User: What surface of the target does this minibinder cover? The target is a YbjN domain-containing protein from Cyanophyceae.

Target sequence: MDVAFPELTDYTNPMDDVETVISSLAEPDSAQVSHLDQGYLWRFRYGTAEIYVQMTGVSPDDTFTVWSSVLKLPVQGQTELYQQLLELNWATTMEARFAILNQEVVVVGTRSLLGLDPFEIARMITIAASLADLYDGELQMKFPAAG

Starting binder: MSERFYLRLSEPEAEALLERLYRLVEEDPDASVDRFDSRIGRGYFFRLPPYLIFVFGNRRGKWNFILFRRRR

This is the structural model for those sequences.
């Protein structure tokens, strides 16, 4: 069976697709790319939110991650915050989720590069960026800093 | 190798484009569309071989259109 032809596996150059999606969304002059070891890190602004997109490399076992920090901790009402984030994760975040990283609430989506196609790239970047833009102001107003 | 193209659209332009894209899907048995409609906005994923087309409108009325063309 010779099904291992490159076109049959449909591995495209995902960096071009990422850059196209970012260009379609980003605020003017906000997009940047850096090389990290064997991978790439993109940064851009969407509305009020700063969005990061990372590929750890270019092989199928590498990961594709989109994230944005939306709220710094600690805040007033952290128990209520955590309940709200868990409810949003069930009802609203689709393929992304709210999480905590290094004393910050982030929205994040991640997956492997295996089988990653242009629609999945567009979907993941758009969902995470839109959640960050929609919720960063709302969460910051509702849960002001504790100190 | 993928070929790519994007536009930013007004809401009337996006609605007109979506109308045309839906007609193309109806006329082509190999075509399809998937969509989402949520608090973040409306997204549309058209498969019109060999093209993949993404259309997204956010809650502020900003629309973008991306055309991806897959190699055969």
């Amino acid at each position: 069976m010779d099904v291992a032809f490159p076109e049959l596996t449909d591995y495209t150059n995902p960096m071009d697709d990422v850059e196209t999606v970012i260009s379609s969304l980003a605020e003017p002059d906000s997009a940047q790319v850096s090389h990290l070891d064997q991978g790439y890190l993109w940064r851009f602004r969407y509305g009020t939110a700063e969005i990061y997109v990372q590929m750890t490399g270019v092989s199928p076992d590498d990961t594709f991650t989109v994230w944005s920090s939306v709220l710094k901790l600690p805040v007033q009402g952290q128990t209520e915050l955590y309940q709200q984030l868990l409810e949003l994760n069930w009802a609203t975040t689709m393929e992304a989720r709210f999480a905590i990283l290094n004393q910050e609430v982030v929205v994040v989506g991640t997956r492997s590069l295996l089988g990653l196609d242009p629609f999945e790239i567009a979907r993941m970047i758009t969902i995470a960026a839109s959640l960050a833009d929609l919720y960063d102001g709302e969460l910051q107003m509702k849960f002001p800093a504790a100190g | 190798m993928s070929e790519r193209f994007y536009l930013r659209l007004s809401e009337p332009e996006a609605e007109a484009l979506l109308e045309r894209l839906y007609r193309l899907v109806e006329e082509d048995p190999d075509a399809s569309v998937d969509r989402f409609d949520s608090r973040i906005g409306r997204g549309y994923f058209f498969r019109l071989p060999p093209y993949l087309i993404f259309v997204f409108g956010n809650r502020r009325g900003k629309w973008n259109f991306i055309l991806f063309r897959r190699r055969r």

Model: The binder lays its strands and loops across a mostly helical face, including target Asp16 to Ser24 and Pro118 to Tyr135. All structures and binding effects here are computed predictions, not measurements. Mutations are always in the binder, and the residues they contact are the target's. Each trial is compared with the parent, the best design so far.

User: The first trial is Arg8→Phe/Phe36→Ile/Phe45→Tyr/Arg47→Asn. What happens?

Model: Arg8 hydrogen-bonds to the Ser23 and Ala26 backbone, Phe36 touches Met94, Phe45 meets Phe119 and Arg123, and Arg47 meets Phe119. Predicted binding is sharply reduced. No reliable complex emerges, and no single mutation can be blamed.

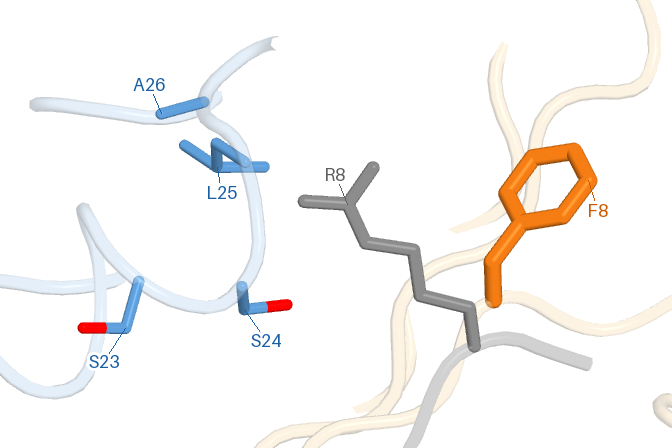
Arg8→Phe near target Ser23 to Ala26, with the old side chain gray, the new one orange and target residues blue. The close-ups each come from a single predicted structure, whose polar contacts are dashed; a bond that most other predictions lack is treated as absent in the text.

User: What about Phe54→Asp?

Model: Phe54, on a strand, rests against Ala122 and Thr126. The variant underperforms badly in silico. Aspartate only grazes Phe119 and Ala122, probably leaving a gap and placing charge on a largely nonpolar patch.

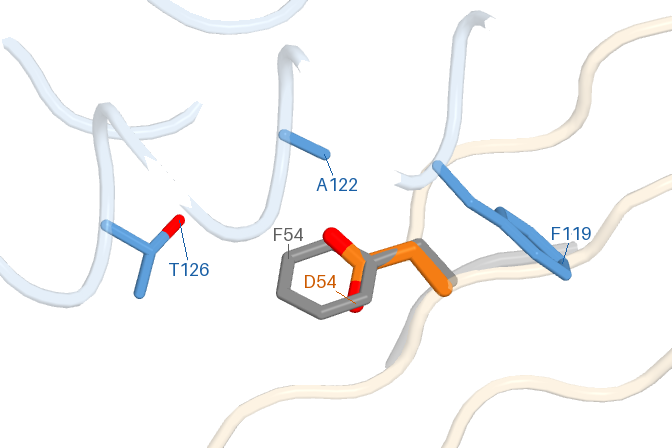
Phe54→Asp with target Phe119, Ala122 and Thr126.

User: And Phe54→Ser?

Model: The same ring leaves Ala122 and Thr126. Predicted binding is reduced, though less severely. Serine also hardly reaches the target, suggesting that lost bulk costs something and charge costs more.

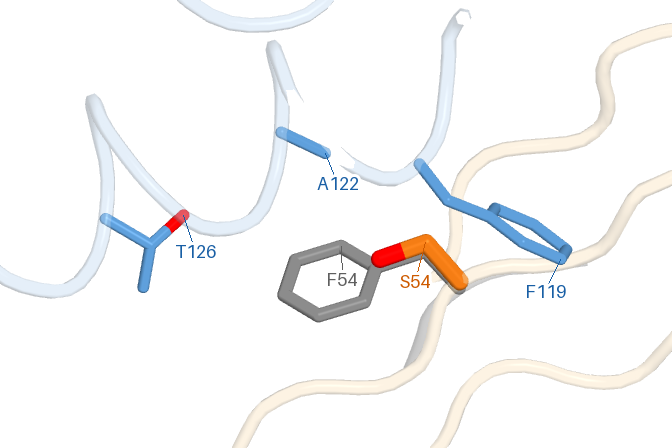
Phe54→Ser with target Phe119, Ala122 and Thr126.

User: How does Asn64→Tyr fare?

Model: Asn64 touches and hydrogen-bonds to Ser24. Predicted binding is essentially unchanged, so the parent stays. Tyrosine lies against Ser24, Leu25 and Tyr46, perhaps making up for the lost bond with broader contact.

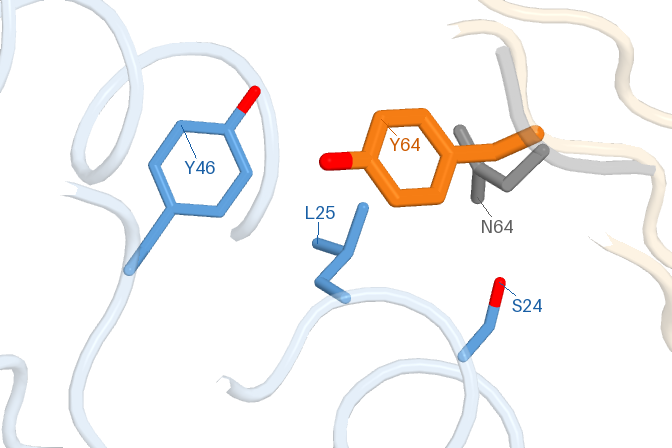
Asn64→Tyr with target Ser24, Leu25 and Tyr46.

User: What does Phe45→Val do?

Model: Phe45 reaches from its strand to Phe119 and Arg123. In silico, the mutant underperforms by a wide margin. Valine keeps only Phe119, and binder Leu52 loses Pro118. The short side chain probably underfills this space.

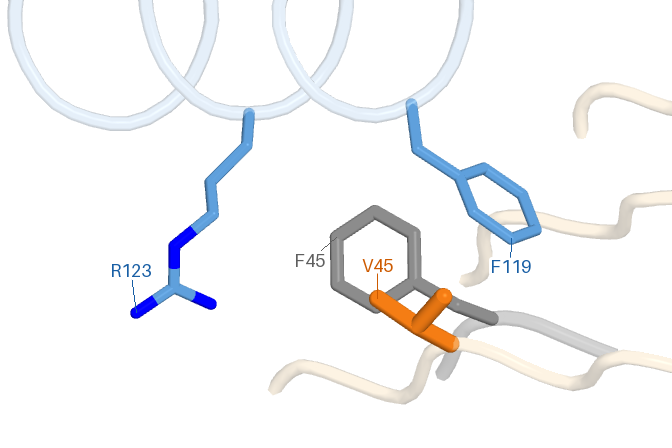
Phe45→Val with target Phe119 and Arg123.

User: Next is Tyr6→His/Arg39→Glu/Phe45→His/Arg47→Thr.

Model: Tyr6 lies against Ser23 and Ser24, Arg39 hydrogen-bonds to Tyr135, and Phe45 and Arg47 share Phe119. Predicted binding stays about level, and the parent is retained. The binder repositions: His6 bonds to both serines' backbone, Glu39 meets Thr92, His45 keeps Phe119 and Thr47 nearly lets go. Gains and losses may cancel.

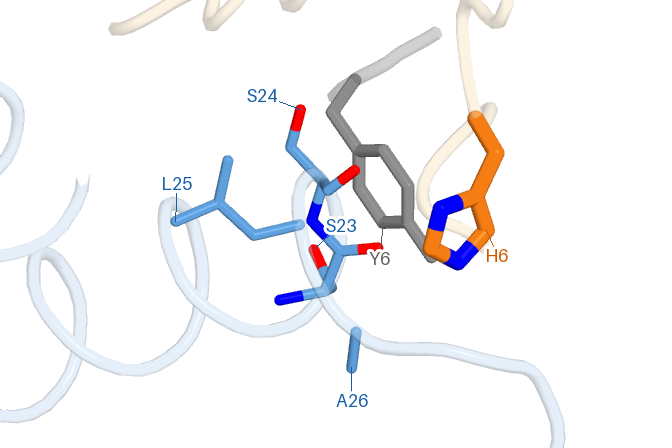
Tyr6→His near target Ser23 to Ala26, with the old binder laid onto the new pose.

User: And Arg4→His/Arg8→Ser/Phe36→Asp/Ile53→Leu?

Model: Arg4 forms a salt bridge with Asp16 and touches Thr20, Arg8 bonds to target backbone, Phe36 meets Met94, and Ile53 skims Phe119. Predicted binding drops steeply. In an altered pose, His4 bonds to Thr20 and Asp36 pairs with Arg123, while Ser8 disengages and Leu53 stays marginal. The new polar contacts apparently cannot offset the losses.

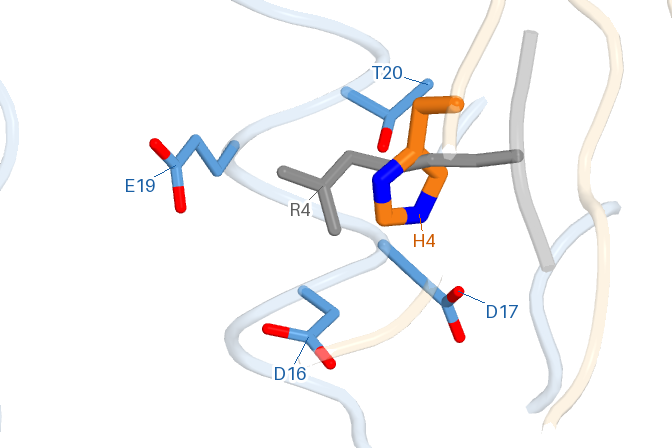
Arg4→His with target Asp16, Asp17, Glu19 and Thr20.

User: What about Ile53→Phe/Lys62→Phe/Asn64→Gly/Arg71→Asp?

Model: Asn64 bonds to Ser24, while Ile53, Lys62 and Arg71 only brush Phe119, Glu27 and Glu7, respectively. This set heavily underperforms in silico. The binder cannot be placed with confidence, so contacts offer no explanation.

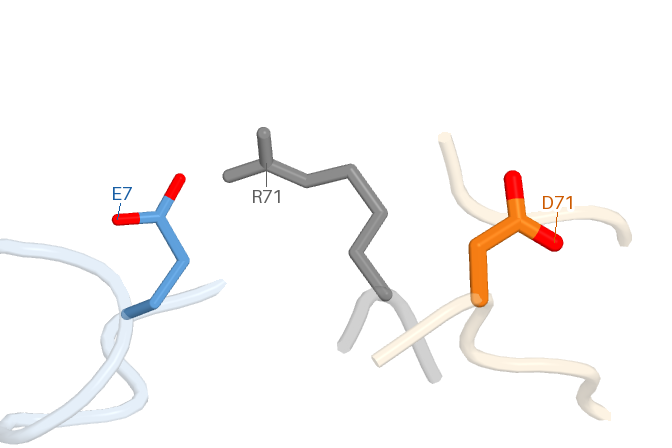
Arg71→Asp near target Glu7, with the variant laid onto the earlier design's pose.

User: How about Phe45→Leu?

Model: This again replaces the ring touching Phe119 and Arg123. Predicted binding is reduced, though less than with valine. Leucine also retains only Phe119, but its greater size probably fills more of the vacancy.

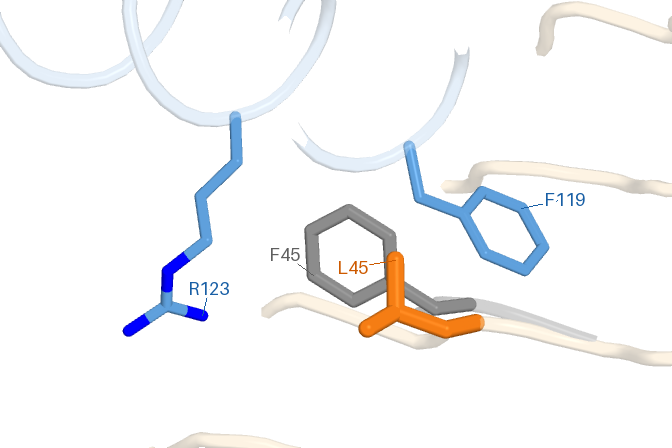
Phe45→Leu with target Phe119 and Arg123.

User: Now Arg4→Pro/Phe36→Tyr/Arg47→Trp/Phe54→Ala.

Model: Arg4 pairs with Asp16, Phe36 touches Met94, Arg47 touches Phe119, and Phe54 covers Ala122 and Thr126. Predicted binding is greatly reduced. The binder moves and Tyr36 adds Arg123, but Pro4 detaches, and Trp47 and Ala54 scarcely reach Phe119. The result fits the earlier losses at position 54 without isolating that mutation.

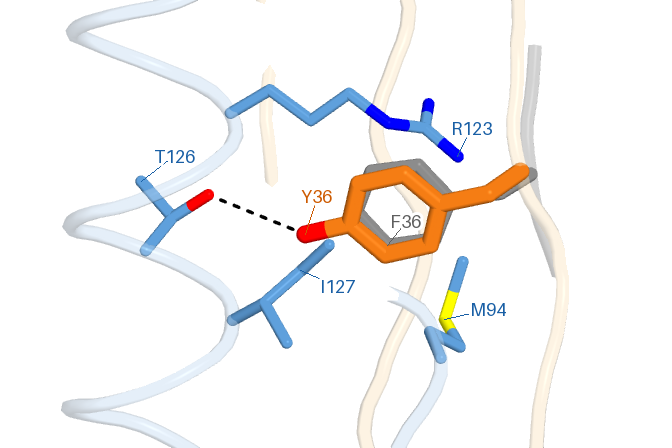
Phe36→Tyr with target Met94, Arg123, Thr126 and Ile127.

User: What does Tyr6→His do alone?

Model: Tyr6 sits on the first strand against Ser23 and Ser24. The variant outperforms the parent in silico and replaces it. His6 itself makes no lasting contact. The binder resettles, with Phe36 gaining Arg123 and Ile127 and Ser38 gaining Met94, while Arg4 loosens. The benefit may therefore be indirect, and it might have masked losses in the earlier combination containing His6.

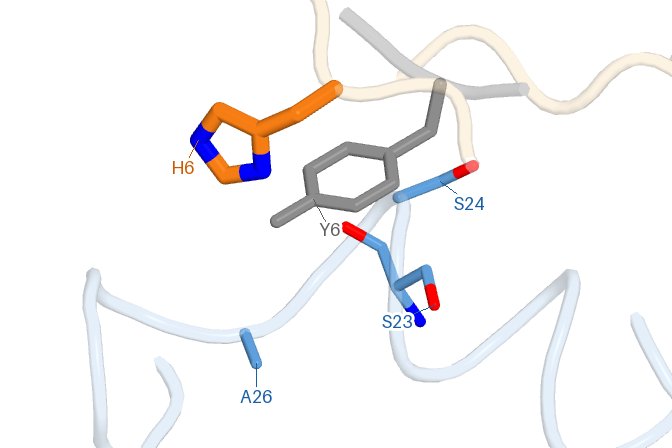
Tyr6→His near target Ser23, Ser24 and Ala26, with the old binder laid onto the new pose.

User: On that parent, what about Arg39→Val?

Model: Loop residue Arg39 now lies against Ala91 and Thr92. The mutant underperforms in silico. Valine touches Thr92 and Leu134, but the binder shifts and the recent gains at binder Phe36 and Ser38 vanish, which may explain the decline.

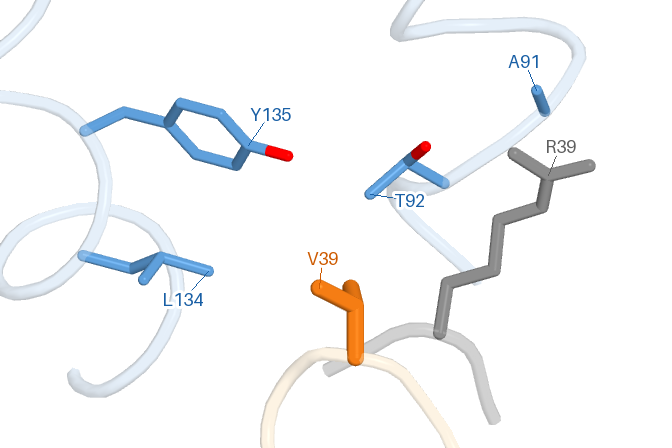
Arg39→Val with target Ala91, Thr92, Leu134 and Tyr135.

User: And Phe36→Glu?

Model: In this parent, Phe36 spans Met94, Arg123 and Ile127. Predicted binding falls sharply. Glutamate keeps Met94 and forms a salt bridge with Arg123, but loses Ile127, as does binder Phe56. Nonpolar coverage seems more valuable here than a charge pair.

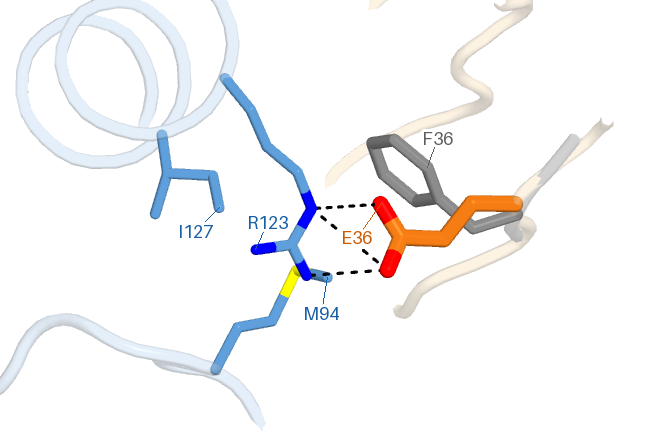
Phe36→Glu with target Met94, Arg123 and Ile127.

User: What comes of Ser2→Glu/Phe36→Val/Phe54→Ile/Lys62→Glu?

Model: Ser2 has no regular partner, Phe36 and Phe54 together cover Met94 and the helix from Phe119 to Ile127, and Lys62 pairs with Glu27. The combination badly underperforms in silico, yielding no dependable complex. Shrinking both rings and reversing a paired charge could each contribute.

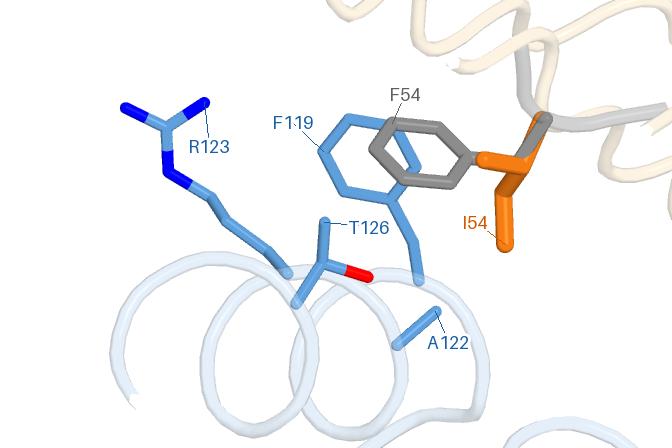
Phe54→Ile with target Phe119, Ala122, Arg123 and Thr126.

User: How does Asn58→Pro fare?

Model: Asn58, in a strand, touches Leu134. Predicted binding is much reduced. Proline has no stable contact, and the binder shifts, pulling its Phe36 off Arg123 and Ile127. Lacking a backbone NH, proline may disturb the strand.

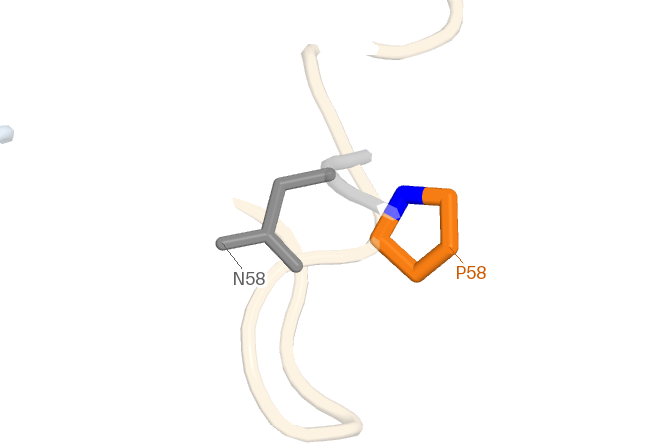
Asn58→Pro, with the old binder laid onto the new pose and no target residue close enough to draw.

User: And Phe56→Tyr?

Model: Phe56 rests on Thr126 and Ile127. In silico, the variant strongly underperforms. Tyrosine keeps Thr126 and hydrogen-bonds to Ser130, but the binder moves, and both this ring and binder Phe36 lose Ile127. Accommodating the hydroxyl probably disrupts the surrounding fit.

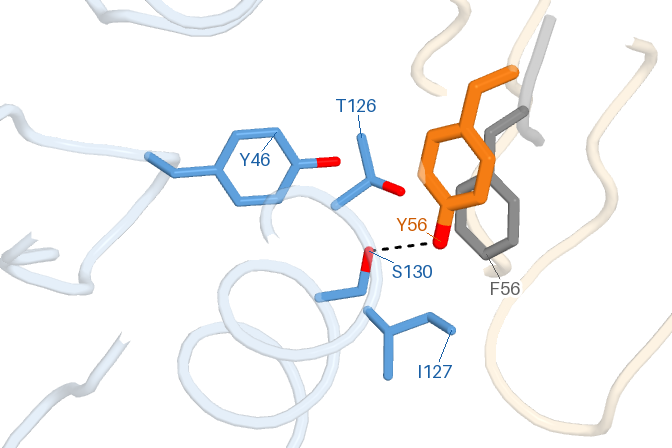
Phe56→Tyr with target Tyr46, Thr126, Ile127 and Ser130.

User: Next is Phe5→Asp/Phe36→Leu/Arg59→Gln/Phe68→Leu.

Model: Phe5 has no consistent target contact, and Phe36 spans Met94, Arg123 and Ile127. Arg59 engages Leu134, Tyr135 and Glu138, while Phe68 touches Asp17, Thr20, Val21, Pro118 and Ala122. Predicted binding suffers a large reduction. In the new pose, Asp5 and Gln59 are unengaged, Leu36 loses Ile127, and Leu68 reaches only Pro118 and Phe119. Lost aromatic coverage is one plausible cause.

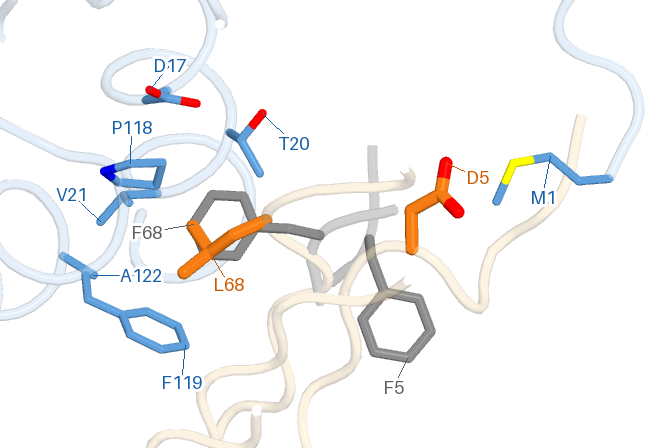
Phe68→Leu and Phe5→Asp, with target residues including Asp17, Val21, Pro118 and Phe119.

User: What about Arg4→Lys/Phe5→Met/Phe56→Ala/Asn58→Pro?

Model: Arg4 now only skims Ser23, Phe5 is unengaged, Phe56 covers Thr126 and Ile127, and Asn58 touches Leu134. Predicted binding is severely reduced, and no credible arrangement emerges. Pro58 is costly on its own, and removing the Phe56 ring may add to that.

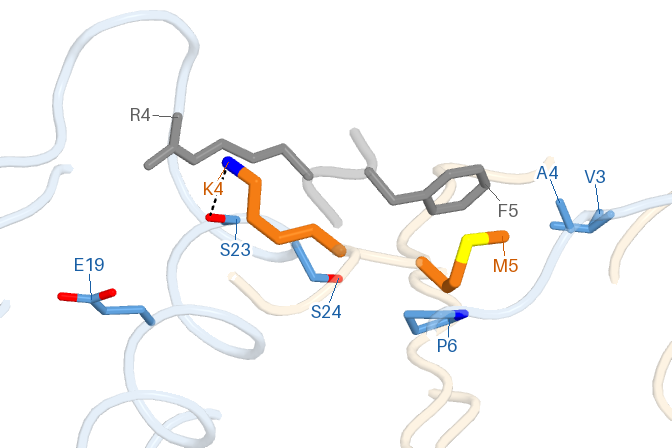
Arg4→Lys and Phe5→Met, with target residues including Glu19, Ser23 and Ser24.

User: And Arg4→His/Gly43→Met/Phe46→Leu/Arg59→Asn?

Model: Arg4 grazes Ser23, Gly43 has no steady partner, binder Phe46 brushes Phe119, and Arg59 engages Leu134, Tyr135 and Glu138. Predicted binding is improved, and all four mutations are carried forward. The binder repositions, with His4 touching Asp16 and Thr20 and bonding to Asp17. Met43 reaches Arg123 and Ile127, Leu46 stays peripheral, and Asn59 disengages. Methionine may supply the Ile127 coverage that binder Phe36 gives up, but no mutation can be credited individually.

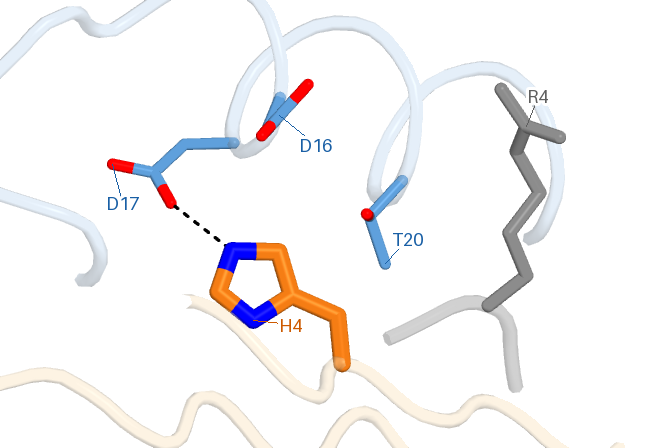
Arg4→His near target Asp16, Asp17 and Thr20, with the old binder laid onto the new pose.

User: Which design is best overall?

Model: The one carrying Arg4→His/Tyr6→His/Gly43→Met/Phe46→Leu/Arg59→Asn. It far outperforms the starting binder in silico, with a confidently predicted interface.

Final binder: MSEHFHLRLSEPEAEALLERLYRLVEEDPDASVDRFDSRIGRMYFLRLPPYLIFVFGNNRGKWNFILFRRRR

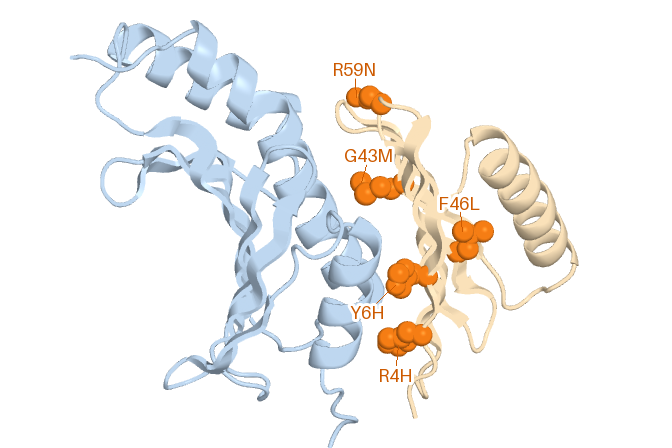
The final complex, with the target pale blue, the binder pale orange and side chains that differ from the start as orange spheres.

User: So what does this target want from a binder?

Model: The predictions favor large nonpolar side chains along the target helix bearing Phe119, Ala122, Arg123, Thr126 and Ile127. Phenylalanine is preferred at binder positions 45, 54 and 56, and at 36 in the backgrounds tried. In the final model, binder Ile40, Met43, Leu52, Ile66 and Phe68 extend that coverage toward target Met94, Pro118 and Val21.

Around this core, the predictions favor histidine at binder position 6 and arginine over valine at 39. Binder His4, Arg8 and Asn64 provide modelled hydrogen bonds along target Asp17 to Ala26, though position 64 also tolerates tyrosine. Binder Arg60 and Arg70 pair with target Asp133 and Asp17.

The predictions argue against shrinking the central rings, placing acids at binder positions 36 or 54, adding a hydroxyl at 56, or putting proline at 58. A new salt bridge or hydrogen bond does not appear to repay lost nonpolar contact in this core.